# Tuning an antibody against a winged helix-turn-helix protein

The target is a winged helix-turn-helix domain-containing protein from an Acidobacteriota bacterium.

Target sequence: MVIQQIGETAGRIWHTLDEEGELRVSTLKRQVDVPEPIVYMALGWLAREDKLEVKPQGRTFVVRLK

Starting antibody Fv, numbered sequentially along each chain: VH: QVQLVQSGAEVKKPGSSVKVSCKASGGTSSKNPISWVRQAPGQGLEWMGWITIISGTTNYAQKFQGRVIITADESSNTAYMELNSLKSEDTAVYYCAKIDLGSGYYNYRDGIFGLNIWGQGTMVTVSS VL: DIVLTQTPLSLPVSLGDQASISCRSSQSLVDERGIPRAHWYLQKPGQSPKLLIYKMSNRFSGVPDRFSGSGSGTDFTLKISRVEAEDLGVYFCSQKLSRGIYTFGAGTKLELK

Folding the sequences together gives this model.
Amino acid sequence: MVIQQIGETAGRIWHTLDEEGELRVSTLKRQVDVPEPIVYMALGWLAREDKLEVKPQGRTFVVRLK
Amino acid sequence: QVQLVQSGAEVKKPGSSVKVSCKASGGTSSKNPISWVRQAPGQGLEWMGWITIISGTTNYAQKFQGRVIITADESSNTAYMELNSLKSEDTAVYYCAKIDLGSGYYNYRDGIFGLNIWGQGTMVTVSS
Amino acid sequence: DIVLTQTPLSLPVSLGDQASISCRSSQSLVDERGIPRAHWYLQKPGQSPKLLIYKMSNRFSGVPDRFSGSGSGTDFTLKISRVEAEDLGVYFCSQKLSRGIYTFGAGTKLELK
């Protein structure tokens, strides 16, 4: 189920940021090991729930838990 | 299920160094950092630091800053802990450990937060 | 650094006894999101530590229901309703705040009288 996978990935991202702090999105994609579209949908999930700070860094983003 | 397999026991002289390996195999959910924890005979657990295998980011406990070097090789999925300038007080079992979050739907509160995967331990004896 | 103080350090029991082990933290381990960041490990003789209880009260997979955990922000307790032989060993409380370091209590040795 794609929706279930997005939710699970959102949880995994949250735990990764909880342990490691701020990460580049490119690093985060490698650590969660799911298709790239799922990663971005999960980041959107967390952002909608007001769980992320998202900061531009050049042409990419860094993310951390609020 | 993730497994962590460590290198074998070592006997070292004071002033030397030791490098212990920890190979991760099996599950890859989240690829959380690998921690190193030691235990002197009859003593409690001391966390030394962690590394992420993919990015090589490290975090060291203040007690071990300057003496410990934690590294990783992503291609072999192996972490290493090197402890320099060994003293008899460094005689201990050295463990690697990590969090394996598993699978299933998770709210961020519902995940596993403790170190649930441990290596078998590596005995390091420092004696003259 | 967060200091965890375990009591008792040694707990002699007979099989079938109830056992209670306490851990006190130098600061609250329940954060503003209500997440209790305290855990319990069991180390049996000759073995690696094993996760027993996470987030203060959640039994890890395969842990029998005779183990229970409870507590507040600074004080938390592990209880064993009926000690069995496989429960003997050293129990460690532990904490890991967000992006903090791990710390452990000194351990409680559960042993036969």

Every structure and binding outcome here comes from computation rather than experiment.

## 1. Which is predicted to bind more tightly, heavy-chain S30N + N32K or the starting design?

Neither; they look equivalent. Heavy-chain K32 turns a glancing contact with target E19 into a salt bridge, while position 30 still has no steady partner. The added charge pair brings no clear benefit, so the starting design remains the baseline.

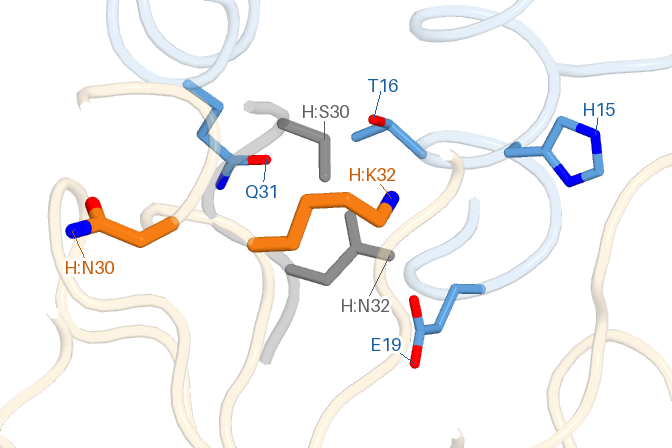
Heavy-chain S30N + N32K near target H15, T16, E19 and Q31, with old side chains gray, new ones orange and target residues blue. Here and below, any dashes link polar atoms that lie close in one sampled model; the text counts only contacts that most of the models share.

## 2. Say we make heavy-chain L101F: gain, loss or no real change?

A predicted gain, and F101 is carried forward. This CDR-H3 residue shifts from packing against target R12 and H15 to H15 and T16. The flat ring probably fits that stretch of helix better, outweighing a lost hydrogen bond between the heavy-chain G104 backbone and target E8.

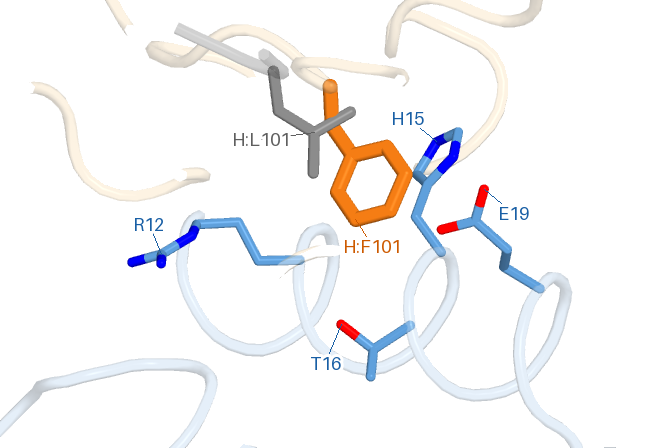
Heavy-chain L101F beside target R12, H15, T16 and E19.

## 3. Would heavy-chain G104V + Y106N + I112L help or hurt?

Hurt badly, the model says. Heavy-chain Y106 lies against target Q4, G7 and E8, whereas asparagine only grazes G7. The other two positions remain marginal, and heavy-chain F101 loses target T16. Reduced aromatic packing may contribute, but no substitution is tested alone.

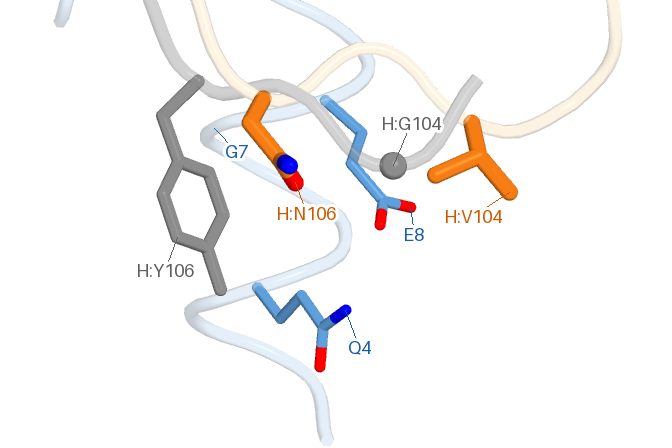
Heavy-chain G104V + Y106N near target Q4, G7 and E8.

## 4. Is heavy-chain T52R + light-chain M56I a poorer binder than the baseline?

Yes, it is predicted to be poorer. Arginine keeps threonine's packing against target E20, adding a salt bridge there and a hydrogen bond to target Q31. Its bulk may displace neighbours, however: heavy-chain P33 loses target E20, and heavy-chain I54 loses target T27 and R30. Light-chain position 56 makes no lasting contact either way.

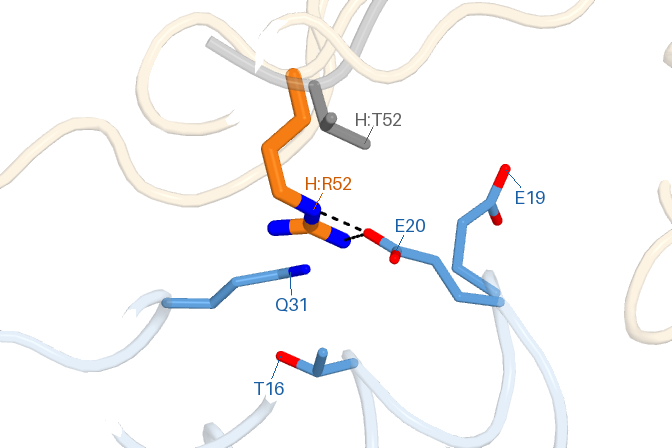
Heavy-chain T52R near target E20 and Q31, with the old binder overlaid on the new pose.

## 5. Light-chain R99N or the baseline: which binds more tightly?

They are predicted to tie. Both residues rest against target G21 and form a backbone-to-backbone hydrogen bond with target D18, which apparently needs no arginine side chain. The baseline stays.

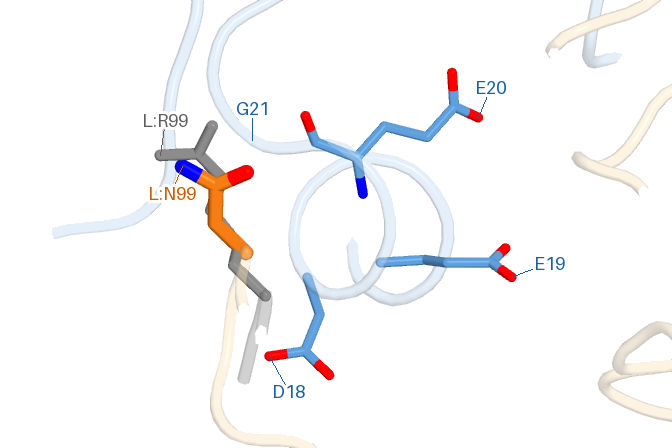
Light-chain R99N beside target D18 through G21.

## 6. Suppose we introduce heavy-chain S30T + P33L: does binding change?

It improves in the model, and both substitutions join the baseline. Heavy-chain L33 gives up proline's contact with target E20 but adds a backbone hydrogen bond to target E19, plausibly because leucine has the backbone NH that proline lacks. Heavy-chain N32 also bonds to that glutamate, while heavy-chain T30 has no steady contact.

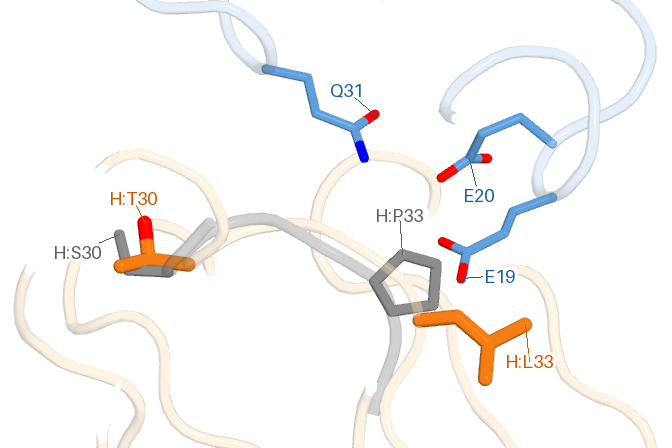
Heavy-chain S30T + P33L near target E19, E20 and Q31.

## 7. Does heavy-chain T28I + L33F + G111S help or hurt?

It hurts predicted binding severely. Heavy-chain F33 covers more surface and heavy-chain S111 bonds to target H15. However, heavy-chain positions 32 and 33 lose their hydrogen bonds to target E19, isoleucine drops threonine's bond to target R12, and heavy-chain E74 loses its salt bridge to target R30. The gains seem a poor trade for these polar links.

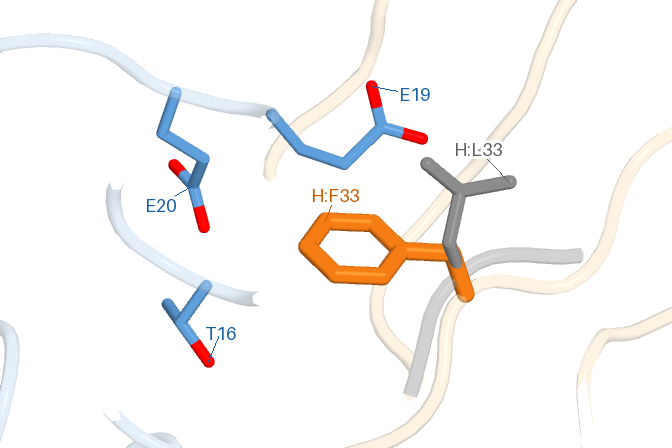
Heavy-chain L33F near target T16, E19 and E20, with the old binder overlaid on the new pose.

## 8. Is heavy-chain G104L + light-chain R99N a poorer binder?

No, it is modelled as equivalent, and the baseline stands. Where glycine made little contact, heavy-chain L104 packs against target G11, R12 and H15. Heavy-chain Y105 loses target G11 and H15, so one residue may simply replace its neighbour. Light-chain position 99 moves its hydrogen bond from target E20 to D18.

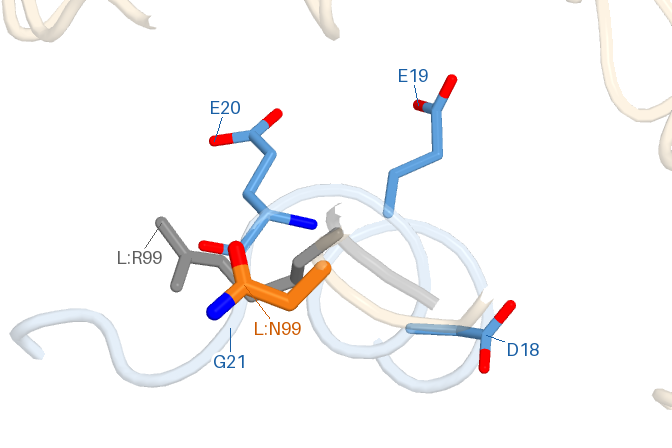
Light-chain R99N with target D18, E19, E20 and G21.

## 9. Which binds more tightly, heavy-chain F101Y + Y108S or the baseline?

The baseline, by a wide predicted margin. Heavy-chain S108 keeps the backbone bond to target H15 and contact with W14, but no longer reaches target K51. Heavy-chain Y101 gains a hydrogen bond to target E19 and loses T16. Either packing loss could matter.

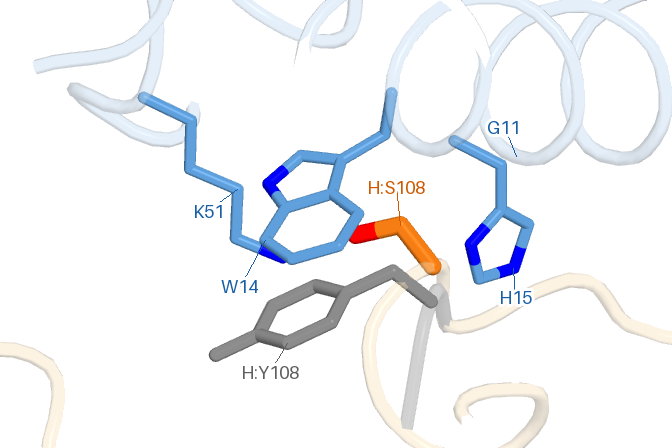
Heavy-chain Y108S among target G11, W14, H15 and K51.

## 10. Say we build heavy-chain N32H + I54D + Y105G: gain, loss or neither?

A large predicted loss. Heavy-chain positions 32 and 33 stop bonding to target E19. Aspartate bonds to target Q31 but abandons isoleucine's packing against T27 and R30, and glycine has no ring to lay over target G11 and H15. The damage may be spread across all three patches.

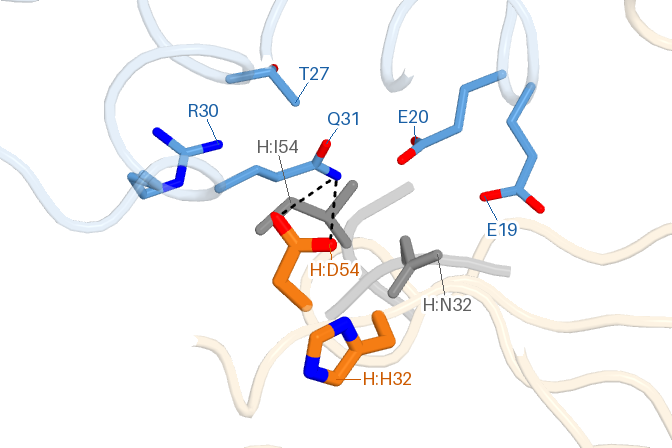
Heavy-chain N32H + I54D near target E19, T27, R30 and Q31.

## 11. Would heavy-chain Y105K + light-chain R99N help or hurt?

It is expected to hurt. Lysine only brushes the helix where tyrosine covered target G11 and H15, and heavy-chain L33 loses its bond to target E19. Since light-chain R99N was neutral earlier, lysine is the likelier cause: a flexible, charged chain may suit this shallow surface less than a ring.

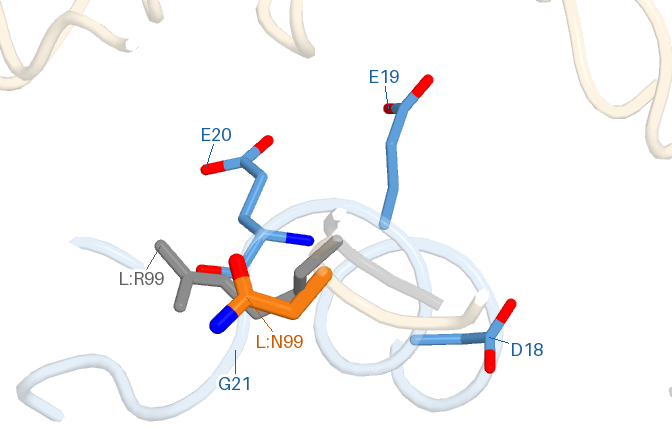
Light-chain R99N alongside target D18 through G21.

## 12. Is heavy-chain S29F + K31N a poorer binder than the baseline?

Yes, by prediction. Two largely idle positions find partners, with phenylalanine against target Q31 and asparagine bonded to target E19. But heavy-chain N32 loses its own bond to that glutamate and heavy-chain I54 leaves target R30, suggesting that new contacts displace useful ones.

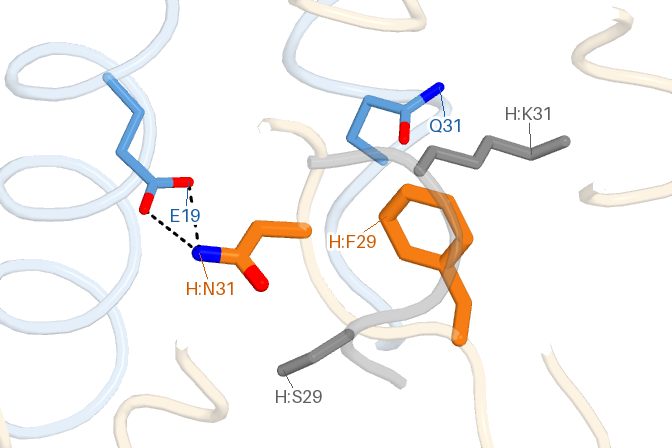
Heavy-chain S29F + K31N near target E19 and Q31, with the old binder overlaid on the new pose.

## 13. Heavy-chain S103I + G104P + light-chain R33S, or the baseline: which holds tighter?

The model prefers the baseline. Light-chain R33 forms a salt bridge with target D18, packs against L65 and bonds to the K66 backbone; short, neutral serine does none of this. Isoleucine and proline pick up target E8 and G11, respectively, but heavy-chain Y106 loses target Q4, G7 and E8.

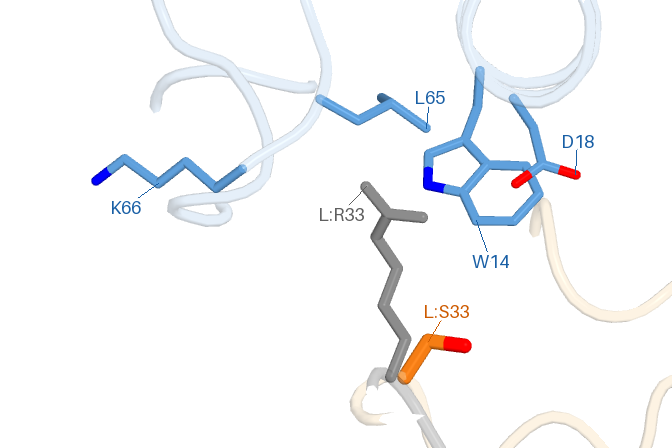
Light-chain R33S near target W14, D18, L65 and K66.

## 14. Suppose we make heavy-chain K31R + F101I: what happens to binding?

Predicted binding falls. Where lysine skimmed target R30 and Q31, arginine forms salt bridges with target D18 and E19, and heavy-chain N32 loses its bond to the latter. Isoleucine keeps only target H15, dropping T16 and E19, which fits a preference for phenylalanine here.

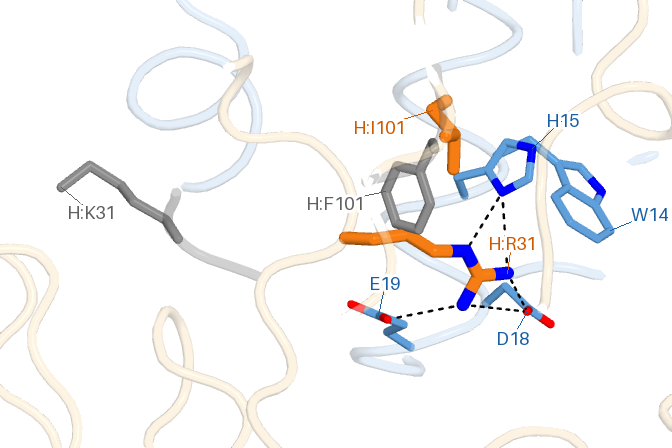
Heavy-chain K31R + F101I near target H15, D18 and E19, with the old binder overlaid on the new pose.

## 15. Does heavy-chain S55Y + light-chain R37K help or hurt?

It hurts in the model. Tyrosine reaches target L23 and T27 but sacrifices serine's hydrogen bond to target E20, and heavy-chain L33 loses its bond to target E19. Light-chain K37 preserves the salt bridge to target D18, so the lost hydrogen bonds are a plausible cause.

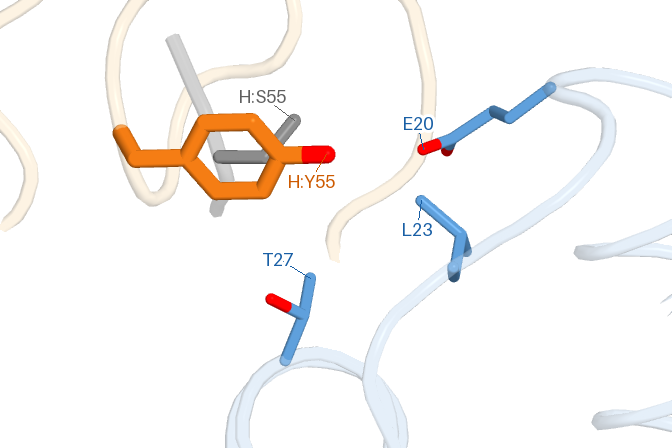
Heavy-chain S55Y near target E20, L23 and T27, with the old binder overlaid on the new pose.

## 16. Is heavy-chain S55R + Y106N a poorer binder?

No, predicted binding is about equal, and the baseline is kept. Arginine replaces serine's bond to target E20 with a salt bridge and also reaches target L23 and T27. That may offset the packing lost by heavy-chain position 106 on target Q4, G7, E8 and W45, and by heavy-chain Y105 next door.

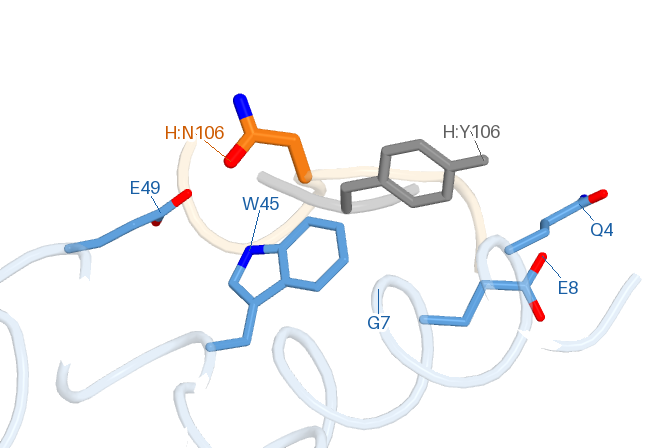
Heavy-chain Y106N near target Q4, G7, E8 and W45.

## 17. Which binds more tightly, heavy-chain I54V + S55H + light-chain R99E or the baseline?

The variant is predicted to, and all three substitutions are kept. Heavy-chain H55 retains the hydrogen bond to target E20 while adding packing against L23 and T27. The smaller heavy-chain V54 gives up target T27 and gains a backbone bond to R30. Light-chain E99 forms a salt bridge with target R64 and shifts its hydrogen bond from target E20 to D18. Any of the three could contribute.

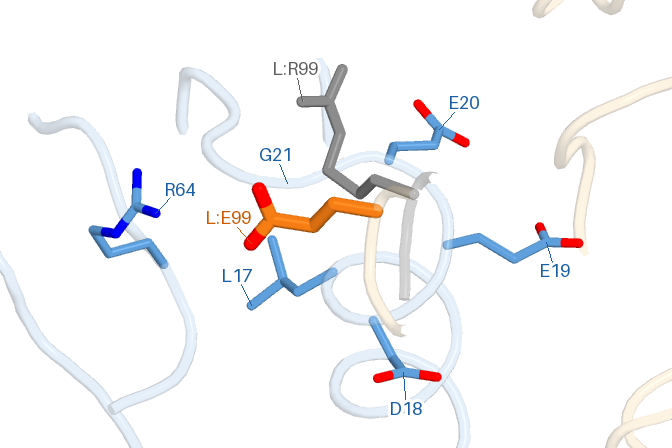
Light-chain R99E near target D18, E20, G21 and R64.

## What this target wants from a binder

The best design carries heavy-chain S30T + P33L + I54V + S55H + L101F and light-chain R99E, and is predicted to bind far better than the start.

Final sequence: VH: QVQLVQSGAEVKKPGSSVKVSCKASGGTSTKNLISWVRQAPGQGLEWMGWITIVHGTTNYAQKFQGRVIITADESSNTAYMELNSLKSEDTAVYYCAKIDFGSGYYNYRDGIFGLNIWGQGTMVTVSS VL: DIVLTQTPLSLPVSLGDQASISCRSSQSLVDERGIPRAHWYLQKPGQSPKLLIYKMSNRFSGVPDRFSGSGSGTDFTLKISRVEAEDLGVYFCSQKLSEGIYTFGAGTKLELK

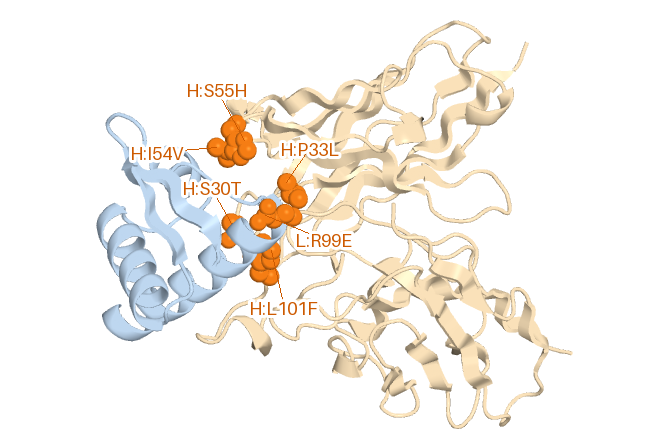
The final complex, with the target pale blue, the binder pale orange and side chains that differ from the start as orange spheres.

The predictions favor aromatic side chains along the target's first helix. Heavy-chain F101, Y105, Y106, Y108 and F113 cover it from target Q4 to E19, especially around W14 and H15.

The target's acidic patch appears to suit well-placed polar partners. Target D18 pairs with positively charged light-chain R33 and R37, and target E19 takes hydrogen bonds from heavy-chain N32 and the L33 backbone. Heavy-chain position 55 seems best served by a side chain that both bonds to target E20 and covers L23 and T27.

At the edges, the favored design sets a small hydrophobic residue at heavy-chain position 54 against target R30 and Q31. Acidic heavy-chain E74 and light-chain E99 meet target R30 and R64, respectively.

The predictions argue against stripping out the CDR-H3 rings, shortening light-chain R33, or adding bulk and salt bridges at the expense of established contacts.